# Mutating a nanobody against a pyridoxamine 5'-phosphate oxidase domain protein

The target was a pyridoxamine 5'-phosphate oxidase N-terminal domain-containing protein from Actinomycetes.

Target sequence: MKTFDEGAARAFLAEPHVGVLAVAADGGPPAATPLWYVAEDDGTVWLVTSPTTRKARLLPGSGAATLVVHTVSPRTRFVSVDLELTDRSPATAQESRAIASRYLSGDALEGYLQFAQDHLGEEERFTFTPTRYRFADLTM

Starting nanobody, numbered sequentially rather than by an antibody scheme: QVQLVESGGGLVQPGRSLRLSCAASGYGGIIALTAWYRQAPGKQRELVASILLDDSITYADSVKGRFTISRDNGKNTVYLQMNSLKPEDTAVYYCNVNGDDYWGQGTQVTVSS

Backbone model:
């Protein structure tokens, strides 16, 4: 197992892996869902989701979340980042395109964006500042 | 390549229930959106329900409260539970991923006495 510095952790987060966001609940299991995120060069993390999701309902009260990103190929790598919620605003069409473009391309991207415009209600952007990184790079 | 298999349709009496399944395989990218559509004879295809990767869910007004979309986390399968079926729900039901142009064969749902 190799040790990992914060610069390498942030570079890994900049790659478009699907993350899992965990939000503590007041009793019972946390909300833990796979989702798309954006990690900016300044360390800012943001995501877009429906205000009706369990994570969106829990976030204002919690003020915090943990994002876990994991790969198994070509290497097994894990980043866990604790996040402080710093902003909540209506998502713009530009933001929705920006996050979707990290993960989709071609017809899938355009189909998704058209569907989102036509059928998804008002989505919200949640913005976070990282407070702590934990990482493992498991090399064989 | 991409294979979408809809199943679970049938002929049922009004007030009964059906559960549709959409199984996806061979998709080379991330499935961010799975949606159920339906098309009745002589009508345009319409959205029934959708589920996003993060479990954000949308329903058409005509089915809200009666239909439930859900995901089987272990099987890459999306379900549509259709309760309190009405003759107006009669249609061929299709699933679609990411809003792209690929469509499966669909599954027929017929609600009649």
């Amino acid at each position: 197992m190799k040790t990992f510095d914060e610069g390498a952790a942030r570079a890994f987060l900049a790659e478009p892996h699907v993350g899992v966001l965990a939000v503590a609940a007041d009793g019972g299991p946390p909300a833990a869902t796979p989702l798309w995120y954006v990690a900016e060069d300044d360390g800012t993390v943001w995501l877009v989701t429906s205000p009706t999701t369990r994570k969106a309902r829990l976030l204002p009260g919690s003020g915090a979340a943990t994002l876990v990103v994991h790969t198994v190929s070509p290497r097994t790598r894990f980043v866990s980042v604790d996040l402080e919620l710093t902003d909540r605003s209506p998502a713009t069409a530009q933001e929705s395109r920006a996050i979707a473009s990290r993960y989709l391309s071609g017809d899938a991207l355009e189909g998704y964006l058209q569907f989102a415009q036509d059928h998804l209600g008002e989505e919200e952007r949640f913005t976070f500042t990282p407070t702590r990184y934990r990482f493992a790079d498991l090399t064989m | 390549q991409v294979q979408l298999v809809e199943s679970g349709g049938g002929l049922v009496q009004p007030g009964r229930s059906l559960r549709l399944s959409c199984a996806a395989s061979g998709y080379g990218g991330i499935i961010a959106l799975t949606a159920w559509y339906r098309q009745a004879p002589g009508k345009q295809r319409e959205l029934v329900a959708s589920i996003l990767l993060d479990d954000s869910i949308t329903y058409a007004d005509s089915v809200k409260g009666r239909f439930t979309i859900s995901r089987d986390n272990g099987k890459n399968t999306v379900y549509l539970q259709m309760n309190s079926l009405k003759p107006e729900d009669t249609a061929v039901y299709y699933c679609n991923v990411n809003g792209d142009d690929y469509w499966g064969q669909g599954t027929q749902v017929t609600v009649s006495s």

All structures and changes in binding were computed, not measured.

## Gly99 to Val and Asp100 to Ser

In the nanobody's CDR3, Gly99 grazed target Gly111, while Asp100 had no stable contact. With both mutations, the complex was predicted to form more readily, and this variant became the incumbent.

Val99 rested against the target's helical Gly111 and Phe115, plausibly burying nonpolar surface; Ser100 found no steady partner. Nanobody Ser56 gained hydrogen bonds to target Thr49 and the Ser50 backbone, while CDR1 lost contact with target Tyr103 and Tyr112. Neither mutation was tested alone.

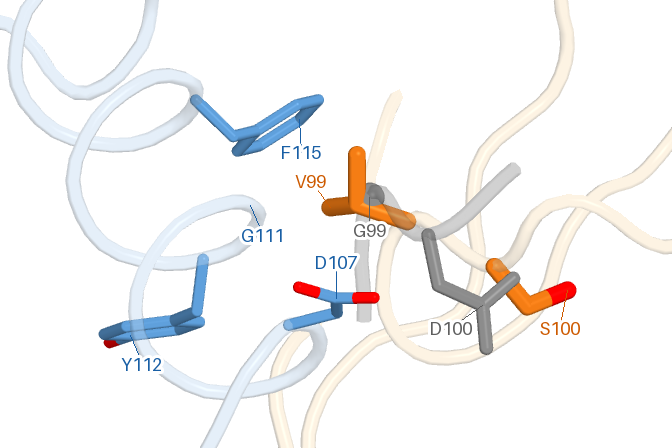
Gly99 to Val and Asp100 to Ser near target Gly111 and Phe115, with old side chains gray, new ones orange and target residues blue. Only one of the repeated predictions is pictured each time, with dashes for its possible hydrogen bonds; only those that persist from model to model count as bonds in the text.

## Asp54 to Gly

Asp54, in CDR2, touched target Leu35, hydrogen-bonded to Thr49 and formed a salt bridge with Lys55. According to the model, glycine greatly decreased binding. Backbone hydrogen bonds to target Pro34 and Lys55 apparently could not replace the carboxylate, and nanobody Ser56 also lost its bond to Thr49.

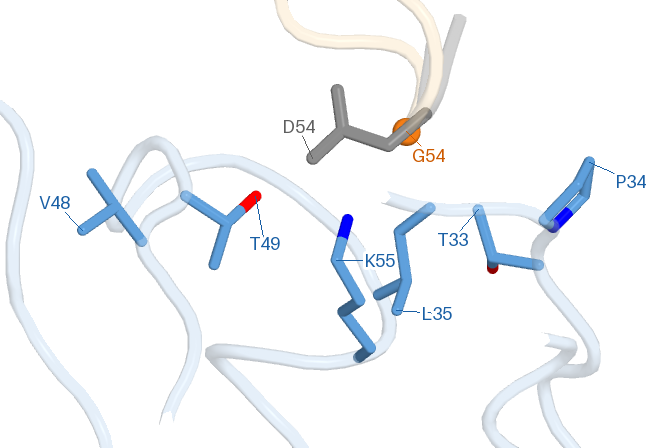
Asp54 to Gly beside target Pro34, Thr49 and Lys55.

## Asp54 to Tyr

Tyrosine next replaced the aspartate that held target Thr49 and Lys55. This variant was expected to bind far more weakly than the incumbent. No reliable pose emerged, though a bulky, neutral ring seemed a poor substitute for a compact charge.

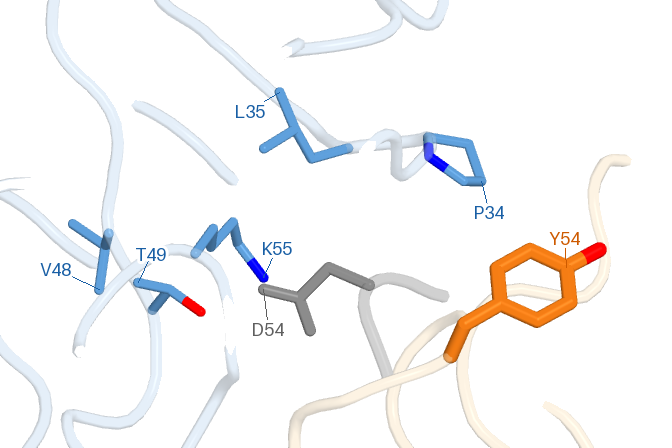
Asp54 to Tyr, overlaid on the incumbent's pose, near target Thr49 and Lys55.

## Val99 to Phe

Val99 lay against target Gly111 and Phe115. With phenylalanine there, the complex was predicted to form much less readily. The ring kept both contacts and added target Tyr112, but nanobody Ala35 lost Phe115, suggesting that the bulk disturbed the fit against the helix.

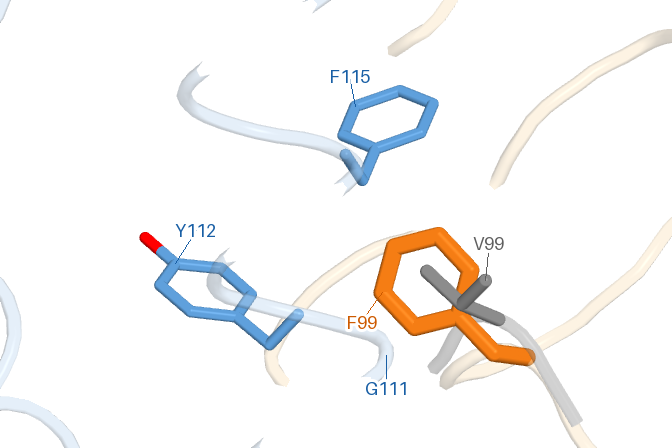
Val99 to Phe against target Gly111, Tyr112 and Phe115.

## Leu33 to Tyr and Val99 to Gly

Leu33, in CDR1, shared target Phe115 with Val99, which also touched Gly111. In the model, the pair decreased binding. Tyr33 reached both Tyr112 and Phe115 of the target, and several starting contacts returned, but Gly99 held nothing steadily. Losing the valine may have outweighed those gains, although the tyrosine could also have hurt.

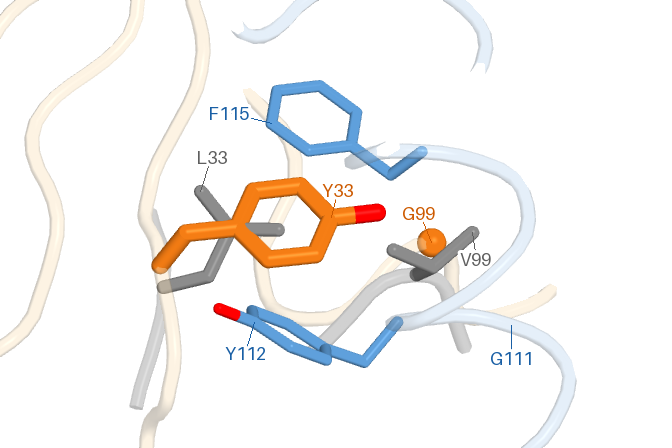
Leu33 to Tyr and Val99 to Gly near target Gly111, Tyr112 and Phe115.

## Leu53 to Tyr

Leu53, in CDR2, sat on Pro34 in a target strand. The tyrosine variant was expected to bind more weakly than the incumbent. Its ring met target Leu35 and Trp36 instead, and nanobody Ser56 lost its hydrogen bonds to the target, perhaps because the loop shifted.

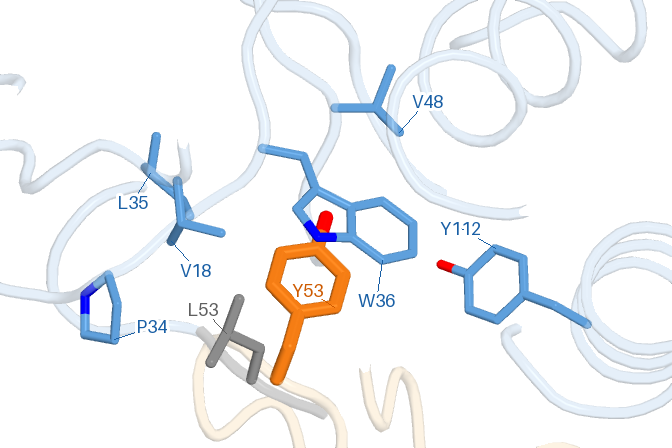
Leu53 to Tyr near target Pro34, Leu35 and Trp36.

## Ala32 to Ile

Ala32, in CDR1, touched target Trp36. With isoleucine, the complex was predicted to form more readily, and the mutation was carried forward. Ile32 spanned target Trp36 and Tyr112, probably filling space between the aromatic rings that a methyl group left open.

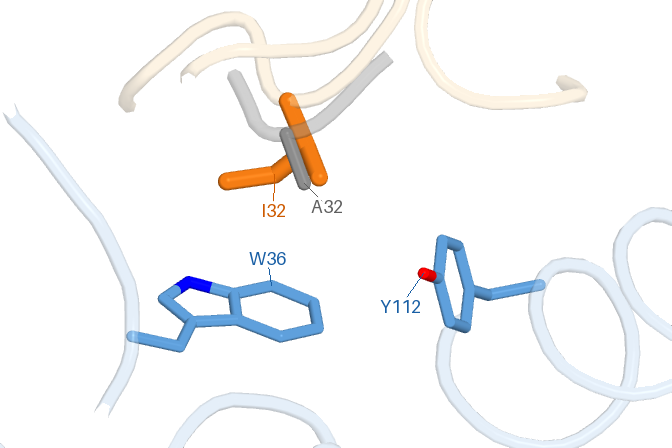
Ala32 to Ile beside target Trp36 and Tyr112.

## Leu53 to Met

In the new incumbent, Leu53 still rested on target Pro34. Methionine increased modelled binding and was kept. It reached target Val18, Pro34 and Leu35, although nanobody Leu52 lost target Leu120. A flexible, unbranched chain presumably followed these nonpolar strands better than leucine or tyrosine.

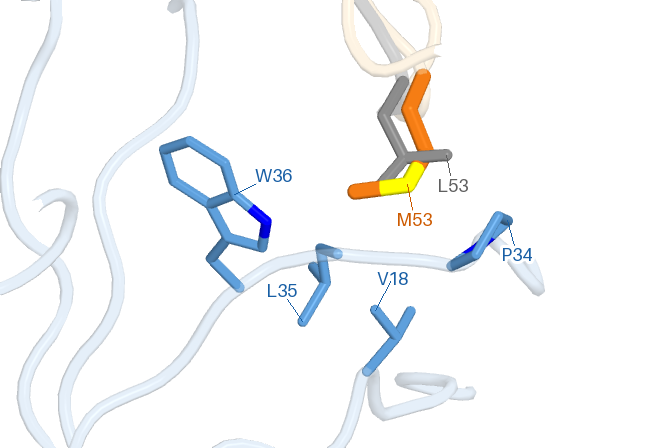
Leu53 to Met against target Val18, Pro34 and Leu35.

## Thr58 to Val and Val99 to Pro

Thr58, in CDR2, skimmed target His119 and Leu120, while Val99 contacted target Gly111 and Phe115. The double variant was expected to bind far more weakly. Val58 remained peripheral, but Pro99 traded valine's partners for target Leu104. Proline's constrained backbone was the likelier cause, though it was not tested alone.

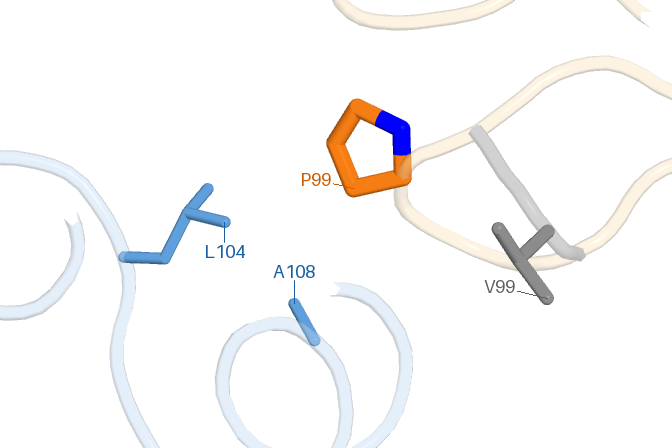
Val99 to Pro near target Leu104 and Ala108, with the incumbent overlaid on the new pose.

## Leu33 to Phe and Ile57 to Pro

Leu33 now contacted target Tyr112 and Phe115; Ile57, in CDR2, had no lasting partner. With both mutations, the complex was predicted to form much less readily. The pose was too uncertain for contacts to explain why.

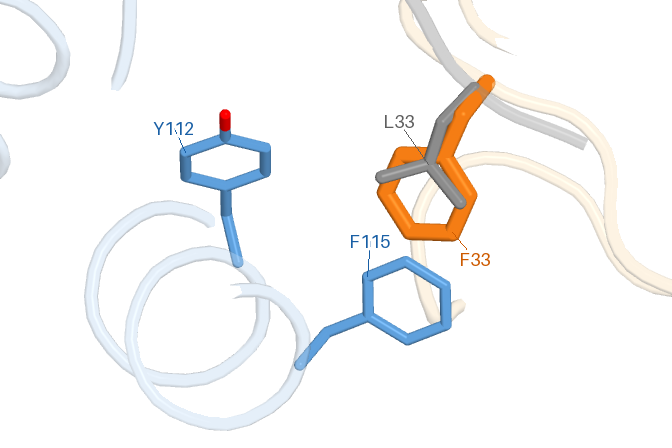
Leu33 to Phe, from the double variant, with target Tyr112 and Phe115.

## Ile30 to Leu

Ile30, in CDR1, only brushed target Val18. According to the model, leucine left binding essentially unaffected, and the incumbent stayed. Leu30 made the same glancing contact, so its branching probably mattered little.

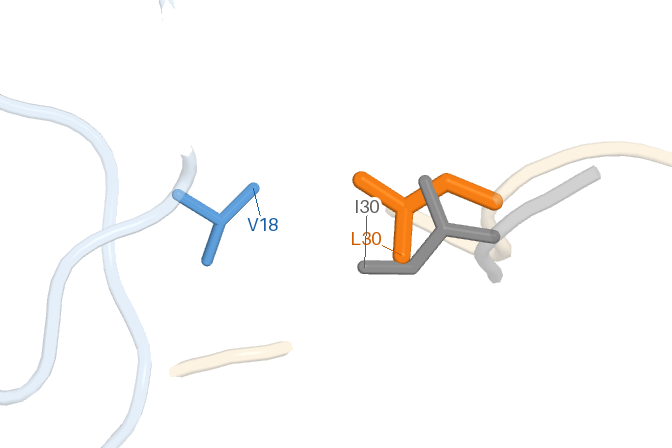
Ile30 to Leu near target Val18.

## Met53 to Arg

Met53 covered target Val18, Pro34 and Leu35. The arginine variant was expected to bind far more weakly. Arg53 kept Val18 and Pro34 but lost Leu35, and likely paid heavily for bringing a charge against nonpolar surface.

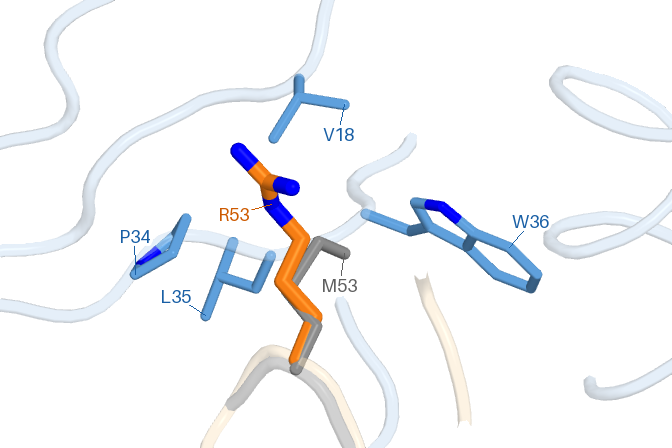
Met53 to Arg near target Val18, Pro34 and Leu35.

## Leu33 to Phe

Leu33, against target Tyr112 and Phe115, was this time mutated alone. The complex was predicted to form much less readily, so phenylalanine was harmful even without Pro57. Phe33 kept the same partners, leaving the loss unexplained by contacts; crowding among the rings was one possibility.

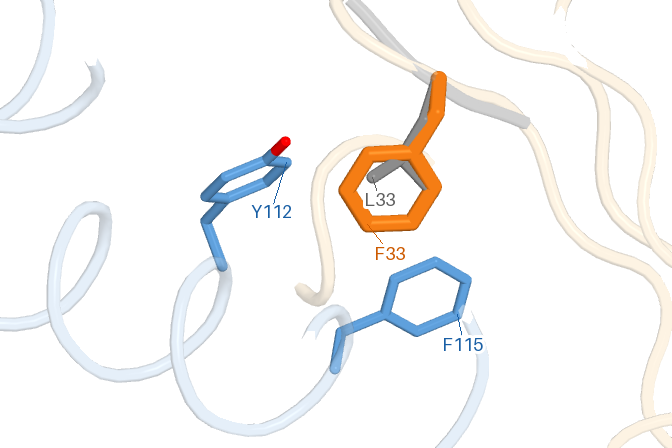
Leu33 to Phe beside target Tyr112 and Phe115.

## Asp54 to Arg

This mutation reversed the charge facing target Thr49 and Lys55. In the model, it sharply decreased binding. Arg54 merely grazed target Pro34, plausibly repelled by the lysine. Nanobody Asp55 took over the salt bridge with target Lys55, but the hydrogen bonds to Thr49 disappeared, and nanobody Leu33 and Met53 each lost some packing.

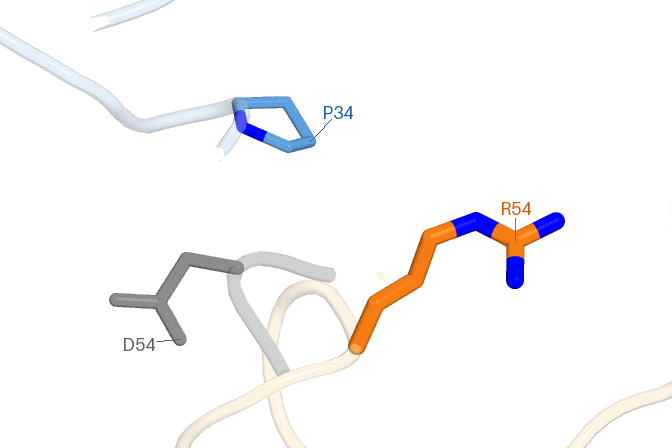
Asp54 to Arg near target Pro34, with the incumbent overlaid on the new pose.

## Ile32 to Ala and Val99 to Phe

Ile32 bridged target Trp36 and Tyr112, and Val99 met target Gly111 and Phe115. This variant was expected to bind far more weakly than the incumbent. Ala32 retained only Trp36, Phe99 added Tyr112, and nanobody Asp101 approached the like-charged target Asp107. Both residues had fared worse in single comparisons, so both probably contributed.

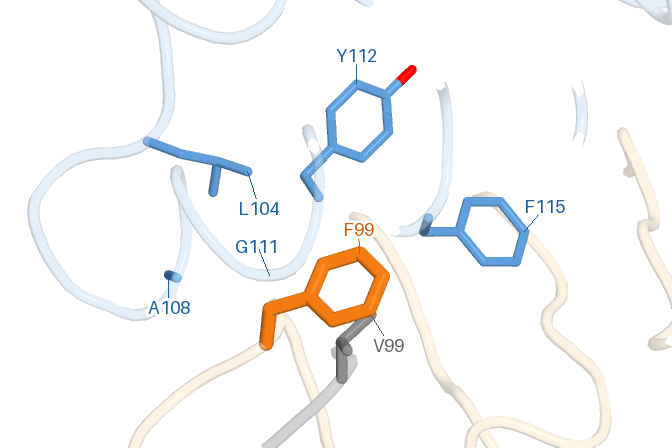
Val99 to Phe, from the double variant, near target Gly111, Tyr112 and Phe115.

## The resulting design and what the target favored

The best design carried Ala32 to Ile, Leu53 to Met, Gly99 to Val and Asp100 to Ser. It was predicted to bind far better than the starting nanobody, with a confidently modelled interface.

Final sequence: QVQLVESGGGLVQPGRSLRLSCAASGYGGIIILTAWYRQAPGKQRELVASILMDDSITYADSVKGRFTISRDNGKNTVYLQMNSLKPEDTAVYYCNVNVSDYWGQGTQVTVSS

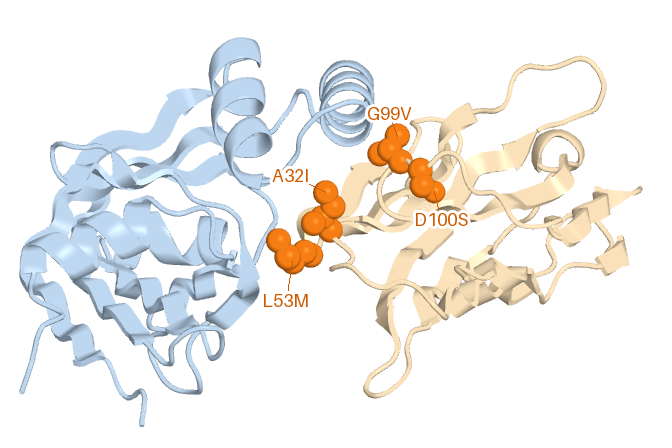
The final complex, with the target pale blue, the nanobody pale orange and the mutated side chains as orange spheres.

The predictions favored a polar anchor in CDR2: Asp54 paired with target Lys55 and, together with nanobody Ser56, hydrogen-bonded to target Thr49. Elsewhere they favored medium-sized nonpolar side chains: Ile32 on target Trp36 and Tyr112, Leu33 on target Tyr112 and Phe115, Val99 on target Gly111 and Phe115, and flexible Met53 across target Val18, Pro34 and Leu35. Nanobody Leu47 and Ser50 also contacted Phe115 but were never varied.

They disfavored aromatic rings at nanobody positions 33, 53 and 99, arginine at 53, every tested replacement of Asp54 and, less certainly, glycine or proline at 99. Extra bulk appeared to help only where its shape suited the surface.